Designing a minibinder against a bacterial cytidine deaminase

The target is a bacterial cytidine deaminase, an enzyme that converts cytidine to uridine.

Target sequence: MDRVSKTNYYLDIAQTVLERSTCLRFRFGAIIVKNDSIVSTGYNGAPRGRKNCTDIGSCVCGSGSHGKDSSDACRAVHAEMNCIISATREQMLDSTMYLCGVDAVTGEIINDANSCQTCRRMIINAGISKVVIRSSPTCYVTYNVRDWVLNDDSIGY

The binder is an 80-residue miniprotein with two main helices.

Starting sequence: GGLFDGVPPSDRPDDAQFRQLIADVSRFIRETEADNRRVRRMSDSAEREALLRANAAALAGDRAIRRRLRADLAQYRREQ

Structure prediction before any mutation:
Amino acid sequence: MDRVSKTNYYLDIAQTVLERSTCLRFRFGAIIVKNDSIVSTGYNGAPRGRKNCTDIGSCVCGSGSHGKDSSDACRAVHAEMNCIISATREQMLDSTMYLCGVDAVTGEIINDANSCQTCRRMIINAGISKVVIRSSPTCYVTYNVRDWVLNDDSIGY
Amino acid sequence: GGLFDGVPPSDRPDDAQFRQLIADVSRFIRETEADNRRVRRMSDSAEREALLRANAAALAGDRAIRRRLRADLAQYRREQ
């Protein structure tokens, strides 16, 4: 029916952001919006000044060439983290984060993407009220961050 | 065939919203350009080059977003 709502347009912008990601496995892009204004953008990648996976030519955290598939070796900063550190507290209070991830090999949207435990903790403390994650070219899931605080034992608090 | 056919006005960007989004991204670009002026004065050449490279990637991304926003605004205006 109506494919390009404002929510889907913001997700399209987040998907444009992920095009800059240098991850060889999964590319994520995020934006934070408050009062219909973009207050920050972020994509997953190495810390500023460090070599990216594209510079190295292999994925450290998911490559069999490094002996195990472990995120402990990965130095990437998540899209959510980069988005949050680029905004002020005032900009983030009662805002919405829009997130999109794609498989770096196939280019297909990750249909079951979710923020990791650490990113959820940061999102809670930032005062962001909603996280919208694209699940297909036209579909998304909206998470009310209040539910993470009250009902989600997976966060560990 | 318009960009937002079938979307109620309250649930889609209008001309003012497109201009606001373009202004937001233009501010990000100016902030990164200002950071580059600071970085170019750094004495450590390896650190300087690494940060300039990081800022170039940020600028390319934000300019791509701005190009998209400008194209969408132009399309929106043609449909009015």

The site spans a target helix bearing Y9 and Y10, the loop before it, and a strand containing S37 and I38. All structures here are computed, and every verdict on binding comes from a prediction rather than a measurement. Each design adds mutations to the best design so far and is compared with it.

Problem: True or false: the D72F variant is predicted to bind less tightly than the starting design.

Solution: True, far less tightly. D72, in the binder's second helix, lies against the target's Y9 and hydrogen-bonds to it. Phenylalanine is bulkier and cannot make that bond, which may explain why no reliable complex emerges. D72 stays.

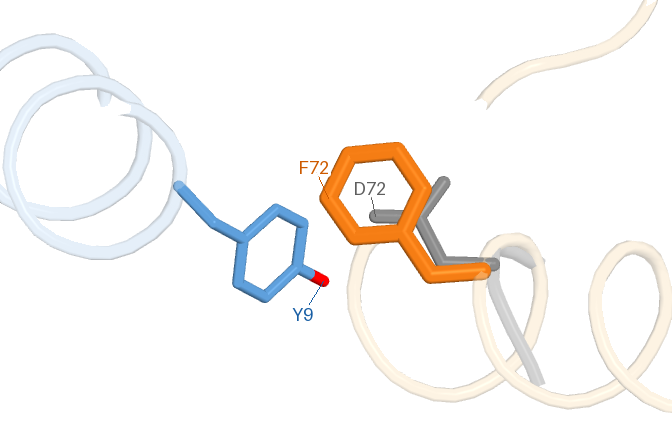
Close-up of D72F on the earlier pose beside the target's Y9, with the old side chain gray, the new one orange and target residues blue. In every panel, a dashed line is a polar contact in that particular model; only those that persist from model to model count as bonds in the text.

Problem: Say whether R37A, in the binder's first helix, helps or hurts predicted binding.

Solution: Neither. Arginine and alanine both lack a lasting contact with the target here, so the long, charged side chain seems to contribute little. The mutation is not kept.

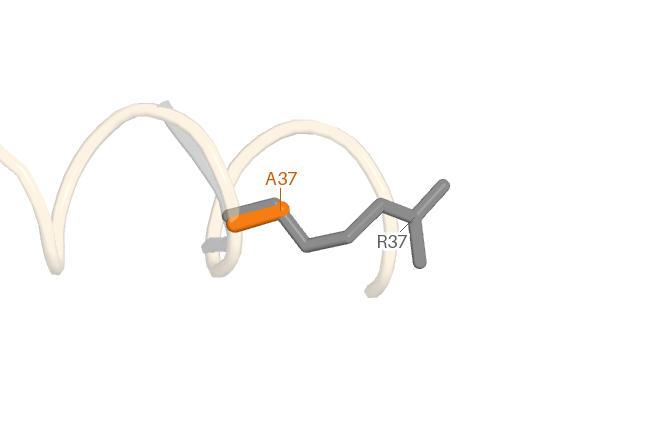
Close-up of R37A, with no target residue near enough to draw.

Problem: Does D24T/N55W reduce the computed affinity?

Solution: Yes, sharply. The binder's D24, in the first helix, hydrogen-bonds to the target's S37 and the backbone of I38, while its N55, in the second, bonds to the target's R48. Threonine has less reach and tryptophan far more bulk. The variant cannot be placed reliably, and either mutation could be responsible. Both are dropped.

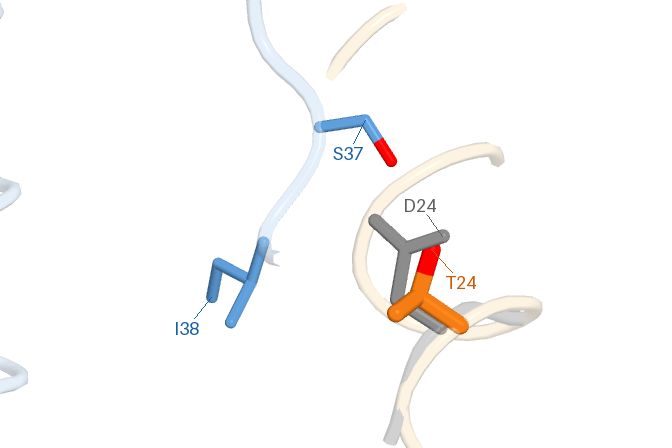
D24T overlaid on the earlier pose, with the target's S37 and I38.

Problem: True or false: L21F/A57S is expected to weaken binding.

Solution: True, greatly. The binder's L21 rests on the target's Y10 and I38, while A57, on the other helix, only grazes the target's R20 and Y43. No dependable pose is found. An aromatic ring might crowd the leucine's space, but the serine's effect cannot be separated out. Neither is kept.

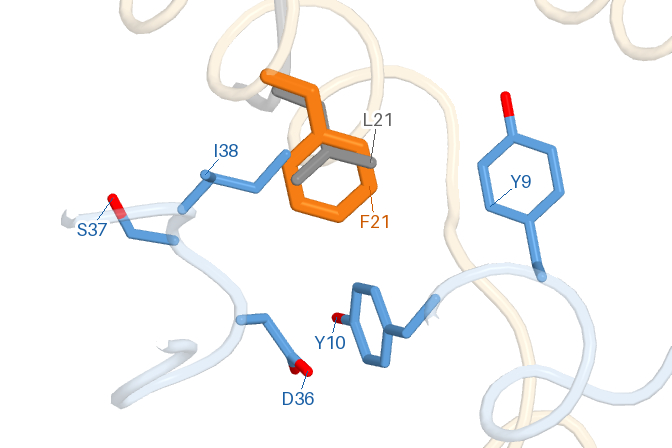
L21F among the target's Y9, Y10, D36, S37 and I38.

Problem: Does P13F/L69F help or hurt binding in the model?

Solution: It helps. The binder's P13, in the loop before the first helix, and L69, in the second helix, each pack against the target's Y9. F13 extends this to the target's K6 and Y10, and F69 to its I13 and I38. The wider nonpolar coverage plausibly outweighs losses such as the bond from the binder's Q17 to the target's Y10. The pair shares the credit and becomes the best design so far.

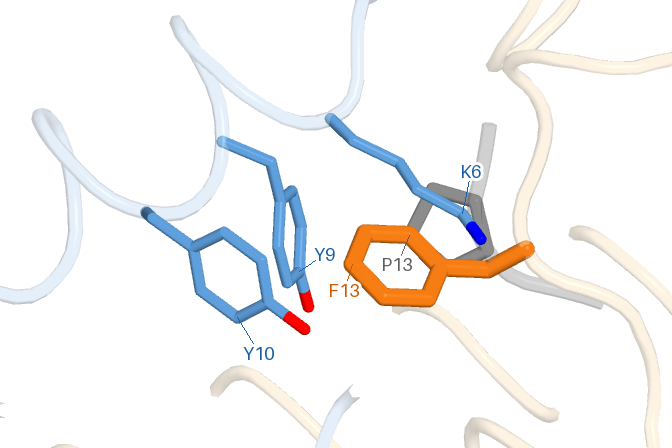
P13F with the target's K6, Y9 and Y10.

Problem: Does R12Y/A60G lower the predicted affinity?

Solution: Yes, by a lot, and no reliable complex forms. The binder's loop residue R12 only brushes the target's K6, as its A60 does the target's R20, so contacts explain little. Glycine may loosen the second helix, or the loop may need its arginine. Both mutations are discarded.

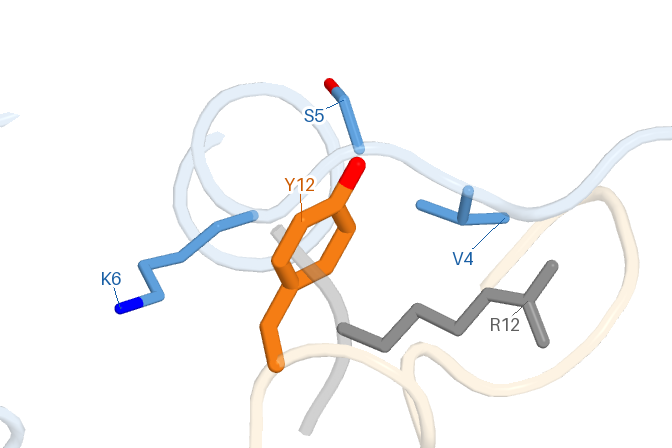
R12Y near the target's V4, S5 and K6.

Problem: True or false: the F13Y variant is modelled as binding less tightly than the best design so far.

Solution: True, far less tightly. The binder's F13 nestles among the target's K6, Y9 and Y10. Tyrosine adds only a hydroxyl, yet the pose becomes uncertain, perhaps because that polar group finds no room or partner. F13 stays.

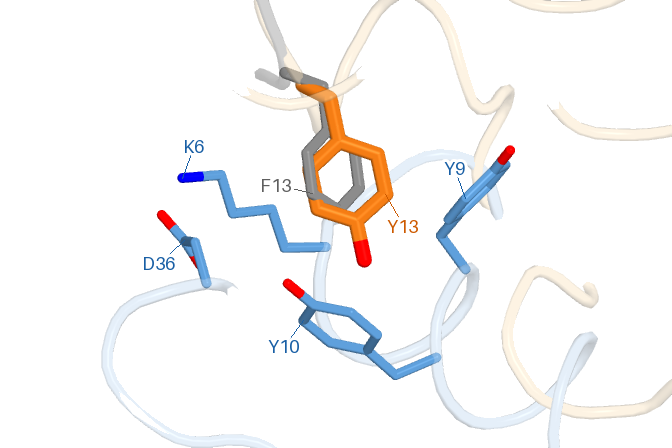
F13Y on the earlier pose, with the target's K6, Y9, Y10 and D36.

Problem: Say whether F18R hurts or helps the expected binding.

Solution: Neither. In the binder's first helix, F18 touches the target's Y9, whereas arginine reaches the target's D2 and forms a salt bridge. The charge pairing may roughly offset the lost aromatic packing. F18 is retained.

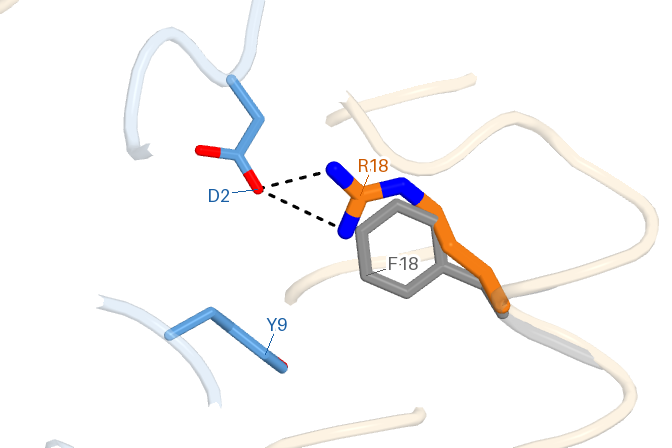
F18R with the target's D2 and Y9.

Problem: Does D72A reduce the binder's predicted affinity?

Solution: Yes, severely, leaving no trustworthy pose. Alanine removes the group that hydrogen-bonds to the target's Y9. Since small and large nonpolar replacements both fare badly, losing the carboxylate is a likelier cause than crowding. D72 stays.

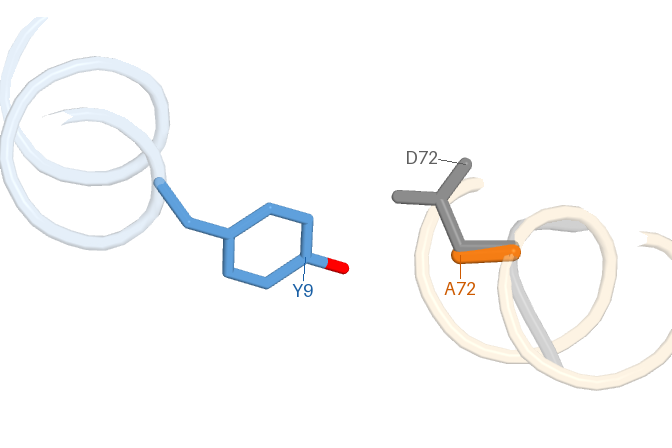
D72A on the earlier pose, beside the target's Y9.

Problem: True or false: T32I is predicted to loosen binding.

Solution: False; predicted binding is far tighter. T32, in the binder's first helix, has no stable contact, but isoleucine packs against the target's R20, probably favoring the nonpolar stretch of that side chain. The binder also shifts. Its D11 gains contacts with the target's S5 and K6, while its D24 leaves the target's S37 and its L21 leaves I38. The gain may therefore reflect the whole rearrangement. T32I joins the best design so far.

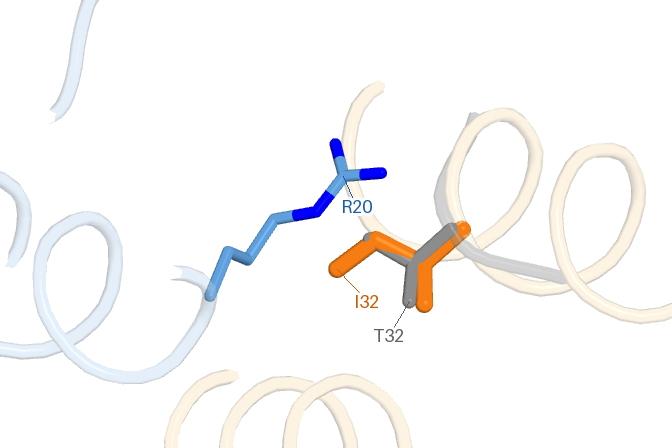
T32I beside the target's R20, with the old binder overlaid on the new pose.

Problem: Does L51E help or hurt the computed binding?

Solution: It hurts badly. L51, in the binder's second helix, just skims the target's T22, and glutamate makes no lasting contact. The binder's I32 and A54 also lose their packing on the target's R20, suggesting that leucine supports this patch in a way a charged residue cannot. L51 stays.

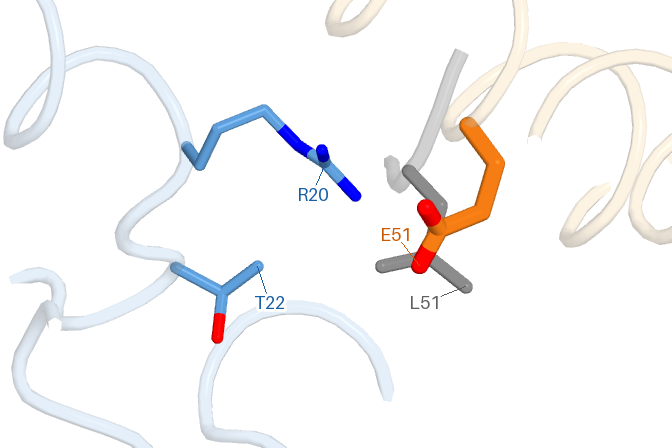
L51E near the target's R20 and T22.

Problem: Does R27Q reduce affinity in the model?

Solution: Yes, greatly. From the binder's first helix, R27 hydrogen-bonds to the backbone of the target's I38. Glutamine, shorter and neutral, loses that contact, and the binder's D11 also loses its bonds to the target's T7. Arginine's reach may help hold the binder in position, and it is retained.

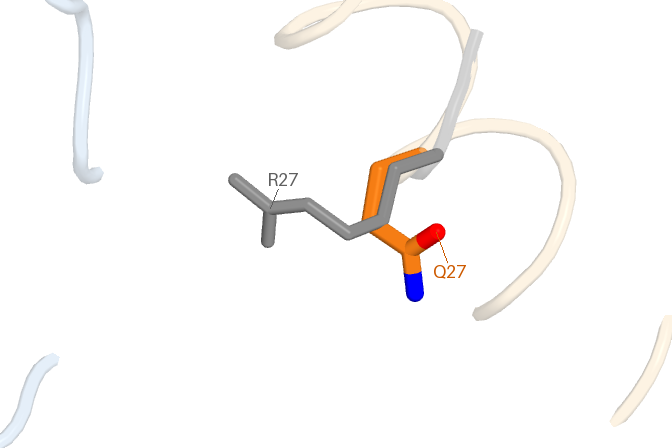
R27Q with the old binder on the new pose and no target residue close enough to draw.

Problem: True or false: the D44Q variant is expected to bind less tightly.

Solution: True, much less tightly. Neither residue makes a consistent target contact from this loop between the binder's helices, so local contacts do not explain the result. Elsewhere, the binder's F4 leaves the target's V4 and its D11 leaves S5. Aspartate often stabilizes the start of a helix, so an effect on the fold is possible. D44 stays.

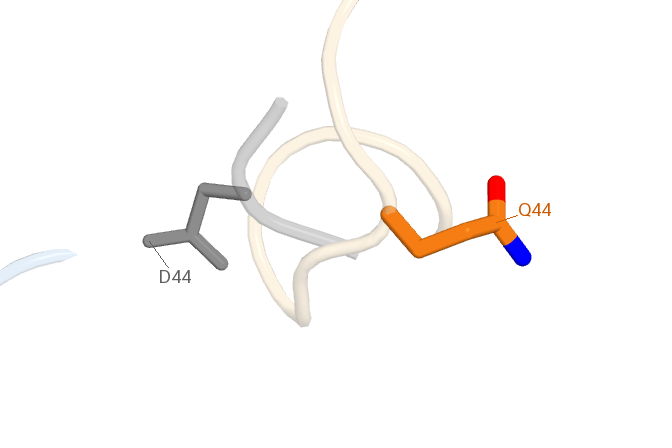
D44Q with the old binder on the new pose and no target residue within drawing range.

Problem: Say whether D35S/N55Y helps or hurts predicted binding.

Solution: It hurts greatly. The binder's D35 now forms a salt bridge with the target's R20, and N55 hydrogen-bonds to the same arginine from the other helix. Neither replacement keeps a contact, and the binder's A58 loses its packing there too. R20 appears to need polar partners, though the blame cannot be divided. Both mutations are dropped.

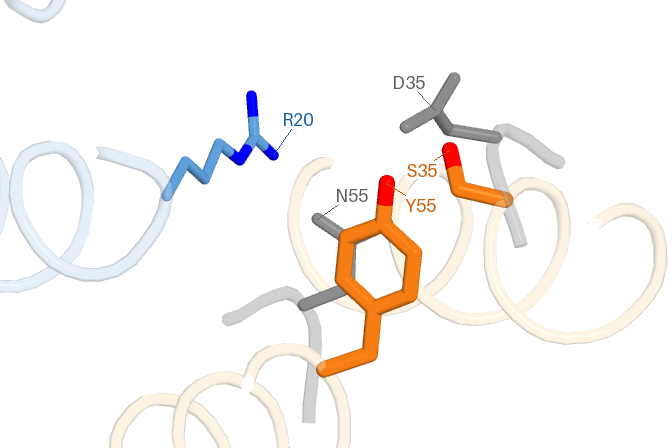
D35S and N55Y around the target's R20.

Problem: Does F69L lower the modelled affinity?

Solution: No, it raises it greatly. The binder's F69 touches the target's Y9 and I13, and the restored leucine touches only Y9. However, the binder's I65 gains packing on Y9, its L21 regains the target's I38, and its Q17 bonds to the target's K6. The smaller side chain may let its neighbors settle better. This hints that P13F drove the earlier paired gain, although the pose has since changed. F69L is carried forward.

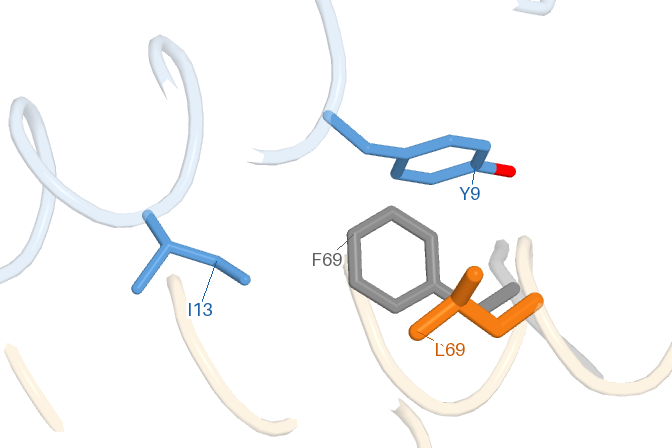
F69L with the target's Y9 and I13.

Problem: True or false: R12K/L21I is predicted to weaken binding.

Solution: True, drastically, with no reliable pose. The binder's R12 scarcely meets the target's K6, but its L21 sits against the target's Y9, Y10, I13 and I38. Isoleucine branches closer to the backbone and may fit poorly, though lysine could equally be responsible. Neither is kept.

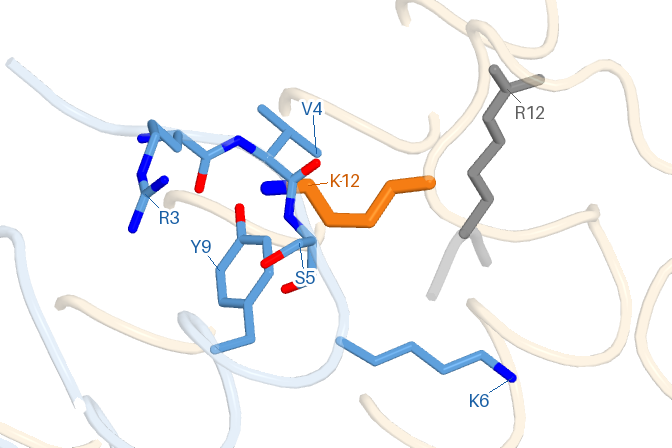
R12K on the earlier pose, with the target's R3, V4, S5, K6 and Y9.

Problem: Does R12E hurt or help the expected binding?

Solution: It hurts greatly. Like arginine, glutamate only grazes the target, here at R3, V4 and K6. Yet the binder shifts, its L3 and F4 leaving the target's V4 and its D11 losing a bond to the target's T7. Every design replacing R12 fares badly, so arginine may shape this loop, though only R12E tests the position alone. R12 stays.

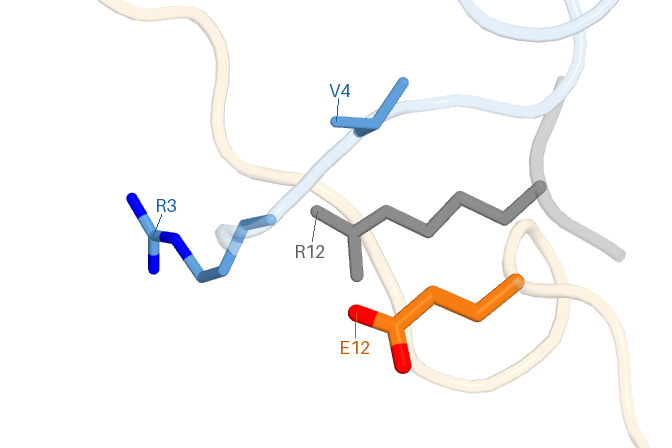
R12E near the target's R3 and V4, with the old binder on the new pose.

Problem: Does F28L reduce the computed affinity?

Solution: Yes, steeply. F28, in the binder's first helix, spans the target's I13, I38 and T41, whereas leucine touches only S40. The pose shifts, and the binder's D11 loses its bonds to the target's T7. The broad ring seems necessary to bridge the target's helix and strand, and F28 is retained.

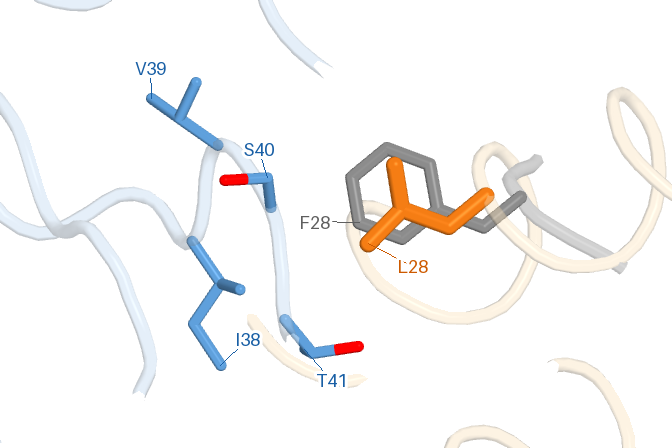
F28L with the target's I38, V39, S40 and T41, and the old binder on the new pose.

The best design overall is the one produced by F69L. It differs from the start only by P13F/T32I and is predicted to bind far better, with a confidently modelled interface.

Final sequence: GGLFDGVPPSDRFDDAQFRQLIADVSRFIREIEADNRRVRRMSDSAEREALLRANAAALAGDRAIRRRLRADLAQYRREQ

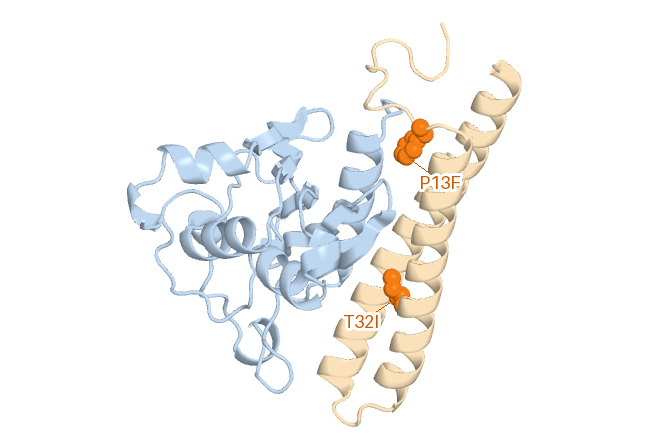
The final complex, with the target pale blue, the binder pale orange and side chains that differ from the start as orange spheres.

The predictions favor nonpolar packing over the target's Y9, Y10, I13 and I38. On the binder, that means phenylalanine at 13 and 28, leucine at 69, and probably leucine at 21. They also favor particular polar partners: the binder's D72 for the target's Y9, and its R27 for the backbone of the target's I38. The target's R20 seems best served by a mixture, with the binder's I32 packing against it and D35 and N55 supplying polar contacts.

The predictions disfavor a hydroxyl on the binder's ring at 13, a smaller side chain at 28, extra bulk at 69 and nonpolar residues at 72. Binder positions 18 and 37 tolerate the changes tried, but R12, D44 and L51 are best left alone, even though they make little or no direct contact with the target.